# Editing a minibinder against a Desulfuromonadia restriction endonuclease

The target is a restriction endonuclease, a DNA-cutting enzyme, from Desulfuromonadia. The sequence used may be just one domain of it.

Target sequence: MSLPRNYQVLEFMRGVELPLPPLQRRPLMAITEMLIAAWNGLKEEHAEVLFHEEEKEVNTLMDSRLNSLFEQNPQWSMLITGISRGRESINYDGSKLEKRPDLSIHLTSRFSRLSLIVECKLLDSKSKKSIDLYCDQGLARFIDGQYAWYAREAFMLAYVRDGATIATCLTPQLEKCQKKSPDPFQTEQLPKTVNTPFYELAQSRHGRQFPNNPGSIDIWHLWLT

The site combines strand residues T81 to S84 and H106 with neighboring helices and loops, including the loop from R87 to E98. The binder has 63 residues and meets it with two helices and their connecting loop.

Starting binder: MPTRRELLEEFERAEDEILREFRREKGGKGKASPALIAQYIVAEIIAWERQADKVAALRRALQ

In silico complex, binder last:
């Protein structure tokens, strides 16, 4: 039976709290380190794809590397059961089907019963992959309830080809949008840098724009070069 | 013994079936009822719990 009946749902939901509790900093940093390690490994072996091919080809390599990599390190294999790419899902009210976040990280913790969502975007001025698209076709999906509507956090990865940085590109864009009425991204906290090796990592916080939403979402921006 | 990849594929098939059943129960365009959304969520959690148990069993078997 794929869908439980109402009496089964009521009994089960007594033990399930939505939105999911926030993930602790330590698991989030472990996931960040895994993403960085995957990228670094791909740069050594597949740099041509990472810097010249389409976003979906880069996502395919990341998915493949991540699934191989997490099994080799106890730190990650104890945290992650699997990583899926492009899985169809529903939005917050089921009015839109076929929502396909780029990566879904399946966790082992009882507080992570539903997937951690990762959305990926190229930043490349030569192919006109701009910060506008990162925000309008990436960040916005968490705000309007297309992705991670049941959760308090998600990741956005940027594959940066044009030298953009969070400080020079993302933060100014969100500041500009905060001046609008209303702010399309409902930014409550601008990207706040977190120290990590190799690449920029920052956390922003946003209100959400769907009925009965669970409150703010934290977005972890990891910009890979 | 199954591989982790085979367990992931099994989980993904379960998710596909859950979504297929959701589409059927919903029927048409527009919003799903709150009850159907709850049924979807619980089905996903049950599938996740089953997969997590199998991964844990695989891990123990390989020690």
């Amino acid at each position: 039976m794929s869908l439980p009946r109402n009496y089964q749902v009521l009994e089960f939901m007594r033990g399930v709290e939505l939105p999911l509790p926030p993930l602790q900093r330590r698991p989030l940093m472990a996931i960040t380190e895994m993403l960085i390690a995957a990228w670094n490994g791909l740069k050594e072996e597949h740099a041509e794809v990472l810097f010249h091919e389409e976003e979906k080809e880069v996502n395919t390599l990341m998915d493949s590397r991540l699934n191989s990599l997490f099994e080799q390190n106890p730190q990650w294999s104890m945290l992650i059961t699997g990583i899926s790419r492009g899985r169809e899902s529903i939005n917050y009210d089921g009015s839109k089907l076929e929502k396909r976040p780029d990566l879904s990280i399946h966790l082992t913790s009882r507080f992570s019963r539903l997937s951690l969502i990762v959305e990926c975007k190229l930043l490349d001025s030569k192919s006109k992959k701009s910060i506008d698209l990162y925000c309008d076709q990436g960040l916005a999906r968490f705000i309007d309830g297309q992705y991670a509507w049941y959760a308090r956090e998600a990741f956005m990865l940027a594959y940066v080809r044009d030298g953009a940085t969070i400080a020079t590109c993302l933060t100014p864009q969100l500041e500009k949008c905060q001046k609008k009425s209303p702010d399309p991204f409902q930014t409550e906290q601008l990207p706040k840098t977190v120290n990590t090796p190799f690449y920029e990592l920052a956390q922003s916080r946003h209100g959400r724009q769907f009925p009965n939403n669970p409150g703010s979402i934290d977005i972890w921006h990891l910009w890979l070069t | 013994m199954p591989t982790r990849r085979e367990l992931l594929e099994e989980f993904e098939r379960a998710e596909d079936e859950i979504l297929r059943e959701f589409r059927r129960e919903k029927g048409g365009k527009g919003k799903a009822s709150p009850a159907l959304i709850a049924q979807y969520i619980v089905a996903e959690i049950i599938a996740w719990e089953r997969q997590a148990d199998k991964v844990a069993a695989l891990r123990r078997a390989l020690q």

The structures here are computed rather than measured, and every verdict on binding comes from scoring those predicted interfaces. Each trial edits the template, the best design so far. Residues belong to the binder unless marked as the target's.

## Trial 1: I37V + W48Y

Looking at I37V + W48Y, the predicted binding verdict is strongly unfavorable. In the template's second helix, I37 rests against target D93, while W48 lies across target L107 to S109, S112 and R113 and hydrogen-bonds to the L107 backbone. The variant cannot be placed with confidence, so its contacts are unknown. Both side chains shrink, but neither can be blamed alone. The starting design remains the template.

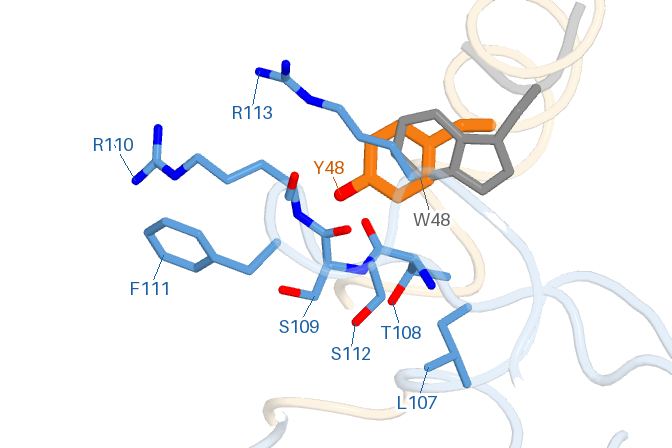
W48Y laid onto the template's pose near target L107 to R113, with the old side chain gray, the new one orange and target residues blue. Dashes in these pictures mark polar contacts in a single prediction; the text follows the consensus of the predictions, so the two can differ.

## Trial 2: A14T + K54E

Introducing A14T + K54E is expected to lower binding sharply. Neither A14 in the first helix nor K54 in the second keeps a steady target contact, so the interface does not explain why the model finds no reliable pose. Threonine suits helices less well than alanine, and K54E reverses a charge, so the binder's own fold may suffer. Both edits are dropped.

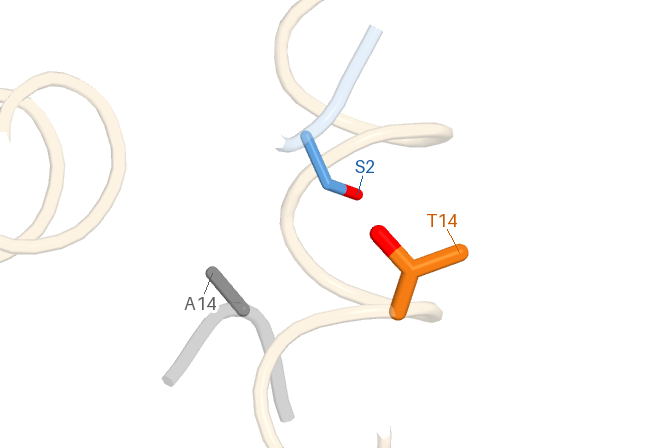
A14T overlaid on the template's pose near target S2.

## Trial 3: L36E + R59K

According to the structural model, L36E + R59K greatly decreases binding. Both positions lie in the second helix, where L36 only grazes target L3, and R59 brushes target S77 and M78. One edit puts charge on a hydrophobic position, and the other reduces hydrogen-bonding options. Such light contacts hardly account for the variant's uncertain placement. The template stays.

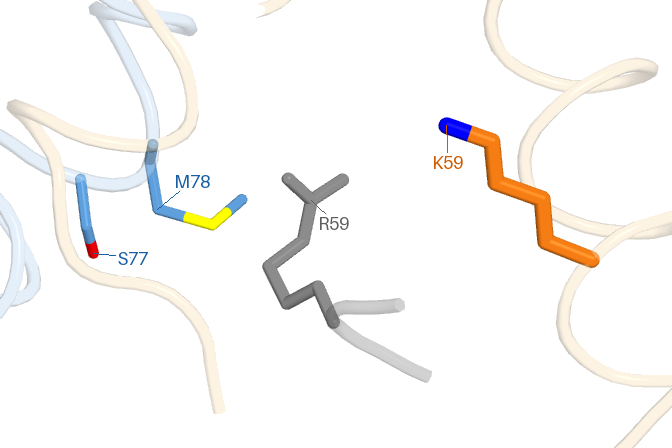
R59K overlaid on the template's pose beside target S77 and M78.

## Trial 4: E15R + G30L

The binder receives E15R + G30L, and the predicted outcome is a steep decline. E15, in the first helix, forms a salt bridge with target R87, while G30 in the loop skims target G94 and S95. No dependable pose emerges. Arginine facing arginine could turn attraction into repulsion, though the loop edit is not tested separately. Neither is kept.

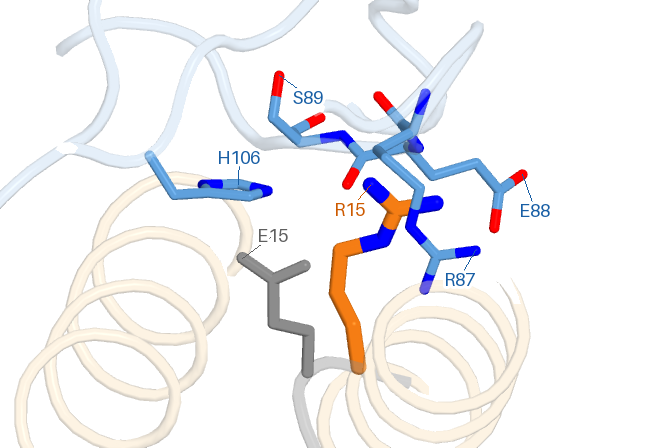
E15R overlaid on the template's pose near target R87, E88, S89 and H106.

## Trial 5: E44Q + I45M

With E44Q + I45M, predicted binding improves. Both sit in the second helix. Q44 touches target L114 as lightly as E44 does, and M45 keeps isoleucine's partners, target F12, V16, R113 and L114. The contacts therefore leave the gain unexplained. Flexible methionine may fit this largely hydrophobic patch better, or removing a charge beside it may help. The pair enters the template.

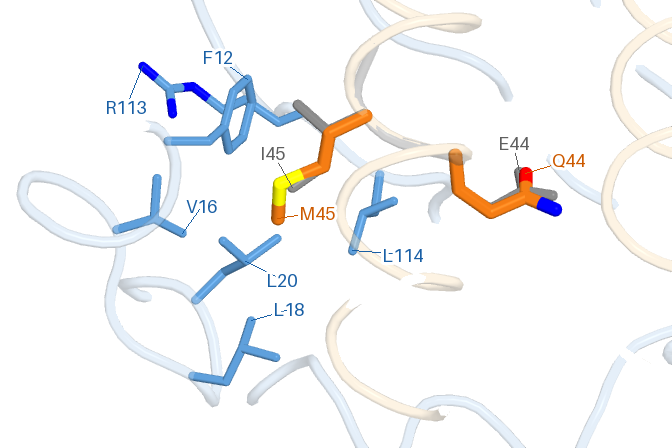
I45M and E44Q with target F12, V16, L18, L20, R113 and L114.

## Trial 6: F11Q + F22M

F11Q + F22M versus the template: much weaker in the prediction. In the first helix, F11 leans on target H106, and F22 covers target I90, G94 and L97. The variant has no trustworthy pose. Losing two broad aromatic faces plausibly costs packing, although their shares cannot be separated. Both phenylalanines stay.

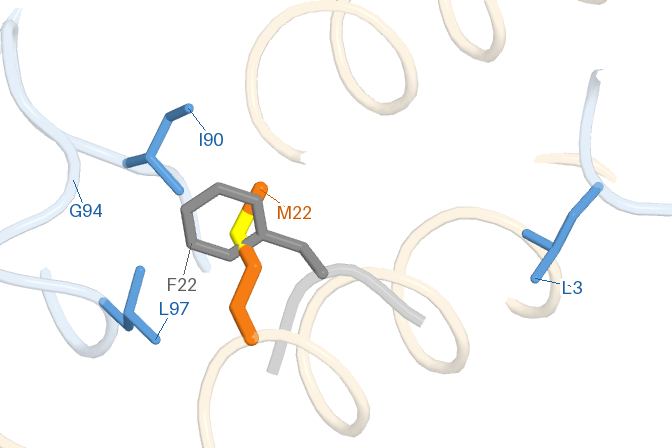
F22M with target L3, I90, G94 and L97.

## Trial 7: E17A + L19V

For E17A + L19V, the computed verdict is neutral. Both are in the first helix. Alanine gives up E17's hydrogen bond to the target M1 backbone, while valine preserves L19's contact with target E88. Elsewhere, A43 gains contact with target P4, and R4 loses its bond to the target I80 backbone. The M1 bond thus seems dispensable, but the template is unchanged.

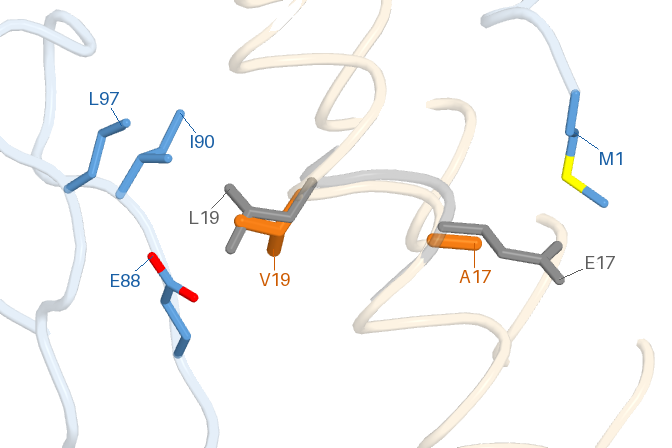
L19V and E17A with target M1, E88, I90 and L97.

## Trial 8: K31E + A32N

Introducing K31E + A32N is predicted to reduce binding severely. In the template's loop, K31 lies against target D93, and A32 makes a backbone-to-backbone hydrogen bond with it. The model cannot settle on a pose for the variant. Glutamate may be repelled by the aspartate, and asparagine may alter the loop's shape. The pair is discarded.

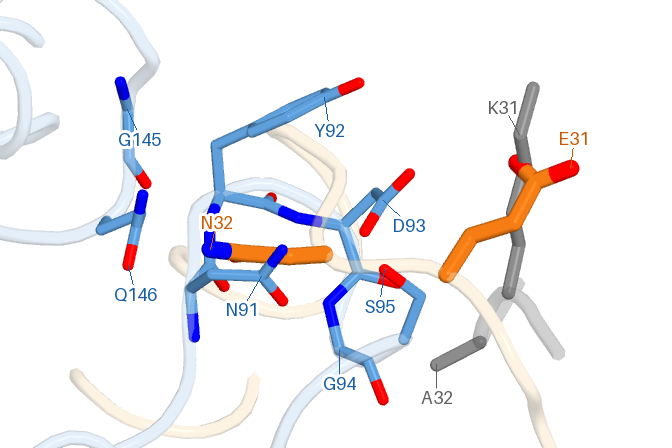
A32N and K31E overlaid on the template's pose near target N91 to S95, G145 and Q146.

## Trial 9: E17D + R50M

In the structural model, E17D + R50M decreases binding substantially. E17 bonds to the target M1 backbone, and R50 in the second helix only just reaches that residue. The variant's placement is unreliable. Since trial 7 tolerates losing the bond, aspartate's poor helix preference or the loss of R50's charge is a likelier cause. The template stands.

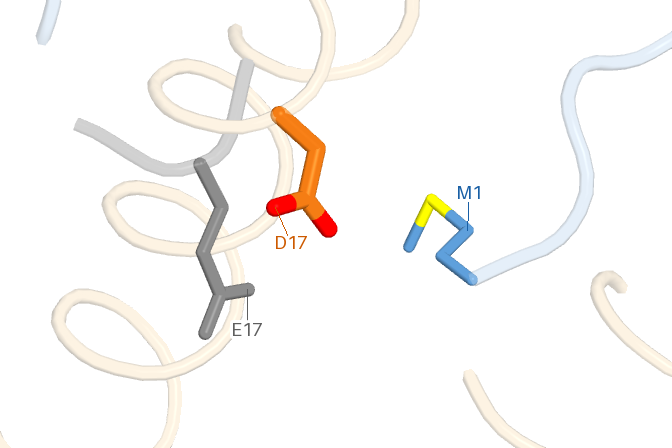
E17D beside target M1.

## Trial 10: L8M + E15I

The binder takes on L8M + E15I, and the modelled outcome is a large decline. In the first helix, L8 is positioned by the target strand at G82, and E15 pairs with target R87. No credible pose is found. Isoleucine cannot make that salt bridge, which echoes trial 4, but methionine may also contribute. Neither edit is retained.

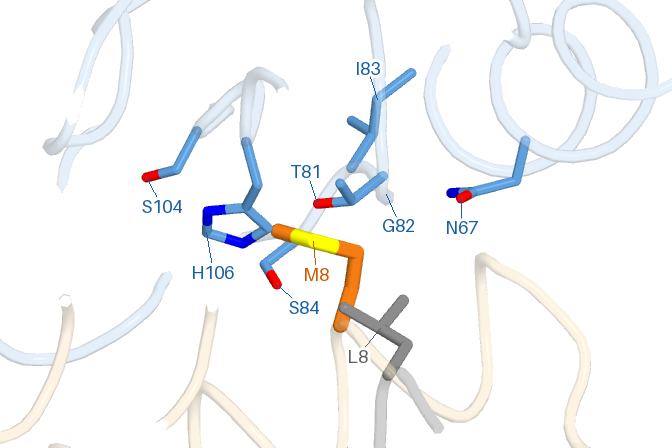
L8M overlaid on the template's pose near target N67, T81 to S84, S104 and H106.

## Trial 11: E12D + E15D

With E12D + E15D, predicted binding weakens drastically. In the first helix, E12 hydrogen-bonds to target S84 and meets target R87 through packing and a backbone hydrogen bond, while E15 supplies its salt bridge. The variant lacks a dependable pose despite keeping both charges. Aspartate is one carbon shorter, so reach or helix stability may matter too. The glutamates stay.

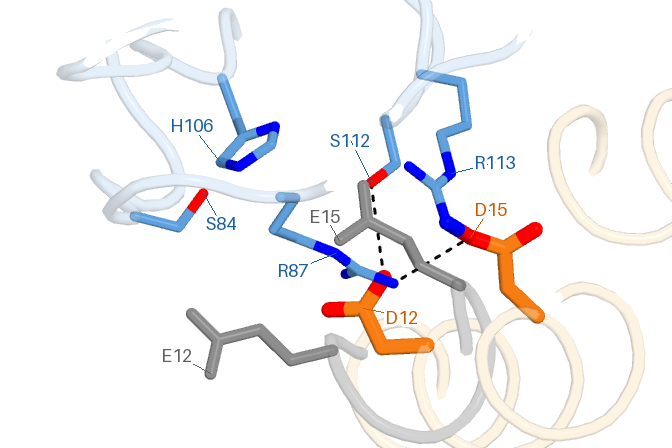
E12D and E15D with target S84, R87, H106, S112 and R113.

## Trial 12: E25N + A47S

E25N + A47S against the template: far weaker, as modelled. E25 in the first helix contacts target L3, and A47 in the second brushes target M1. These modest contacts do little to explain why the pose becomes uncertain. Both replacements favor helices less, which could unsettle the fold. They are left behind.

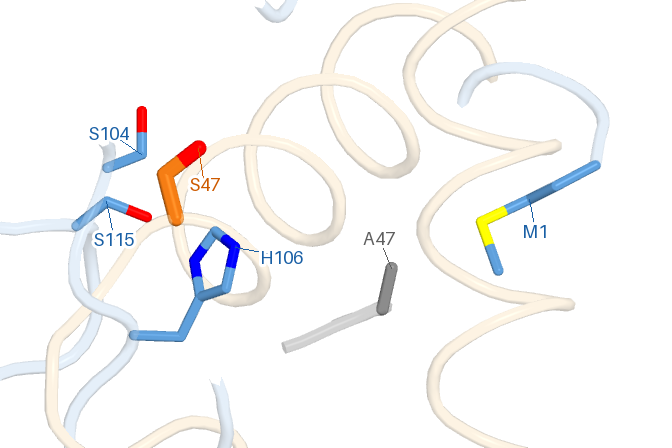
A47S overlaid on the template's pose near target M1, S104, H106 and S115.

## Trial 13: W48H + Q51F

Looking at W48H + Q51F, the predicted verdict is favorable. In the second helix, H48 gives up tryptophan's contacts with target L107 to S109 and S112, keeps R113, and adds L114 and a hydrogen bond to S115. Q51 scarcely reaches target T81 in the template, whereas F51 lies across target T81, G82 and H106. Glycine's missing side chain probably leaves room for the flat ring.

Elsewhere, R4 gains a salt bridge with target E71, and R59 engages target S77. R4 loses its bond to target I80, while I41 and V42 part from target L18 and V9, respectively. The gain cannot be assigned to either edit alone, and both join the template.

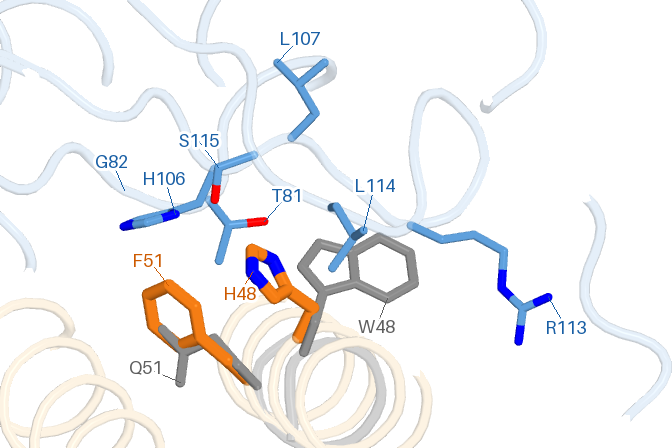
W48H and Q51F with target T81, G82, H106, L107 and R113 to S115.

## Trial 14: R5A + G30E

Introducing R5A + G30E is expected to leave binding intact. In the first helix, alanine removes R5's faint contact with target N67. In the loop, E30 skims target G94 and S95 as glycine does. K26, A43 and H48 pick up packing on target G94, P4 and L107, respectively, without a net benefit. Both edited positions appear peripheral, and the template is kept.

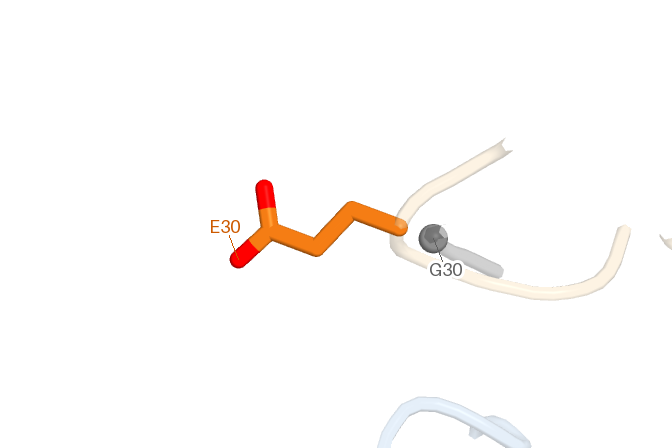
G30E, with no target residue close enough to be drawn.

## Trial 15: G30S + I37V

According to the model, G30S + I37V leaves binding essentially unaffected. S30 stays marginal to target G94 and S95, and V37 retains isoleucine's contacts with target D93 and W149. This tolerance casts suspicion on W48Y in trial 1 and E15R in trial 4, although the template has changed since then. Neither edit is adopted.

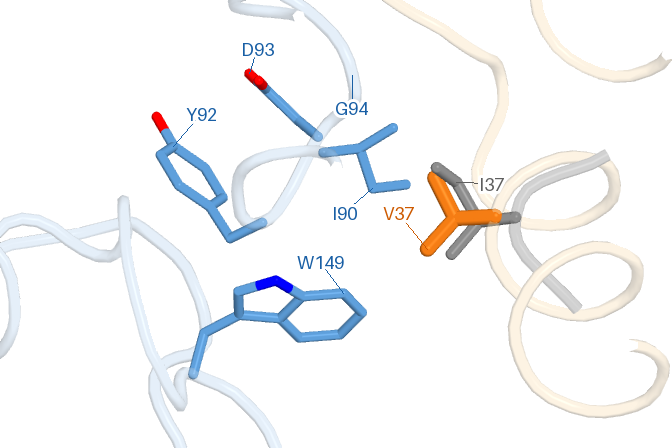
I37V with target I90, Y92, D93, G94 and W149.

## Trial 16: D16S + I41V

The edits are D16S + I41V, and the computed outcome is no real change. In the first helix, S16 replaces a salt bridge to target R87 with a hydrogen bond. In the second, V41 keeps target W149 and trades L114 for L18. R23 also loses its salt bridge with target E88. The substitute contacts apparently suffice, but the template stays.

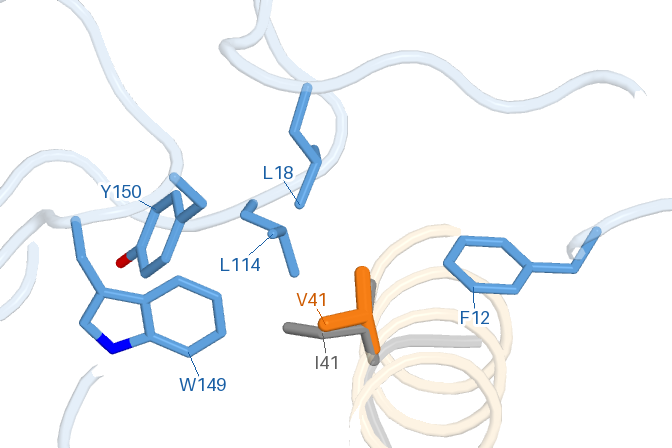
I41V with target F12, L18, L114, W149 and Y150.

## The final design

The best design comes from trial 13 and carries E44Q + I45M + W48H + Q51F. It is predicted to bind far better than the start, with a confidently modelled interface.

Final binder: MPTRRELLEEFERAEDEILREFRREKGGKGKASPALIAQYIVAQMIAHERFADKVAALRRALQ

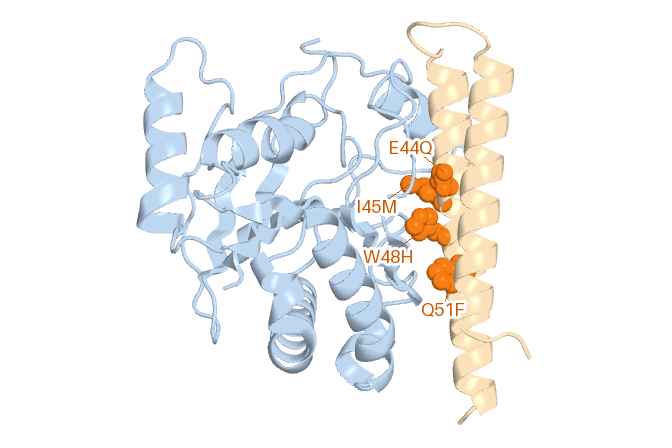
The final complex, with the target pale blue, the binder pale orange and side chains that differ from the start as orange spheres.

## What this target wants

The predictions favor aromatic rings at F11 and F51 around target H106, and at F22 against target I90 and L97. They favor methionine at 45, paired with neutral Q44, near target V16 and L114, and histidine at 48 within bonding reach of target S115. Branched hydrophobic residues at 37 and 41 meet target W149, with isoleucine or valine serving at either.

The preferred polar arrangement keeps E12 and E15 by target S84 and R87, K31 and A32 by target D93, and R4 and R59 by target E71. Positions 5, 16, 19 and 30 accept the tested alternatives in at least one pairing.

The predictions argue against replacing E15, removing the rings at 11 and 22 together, or placing an acid by target D93. Residues that form helices poorly also merit caution, even away from the interface. Because every trial pairs two edits, these preferences for individual positions remain inferences.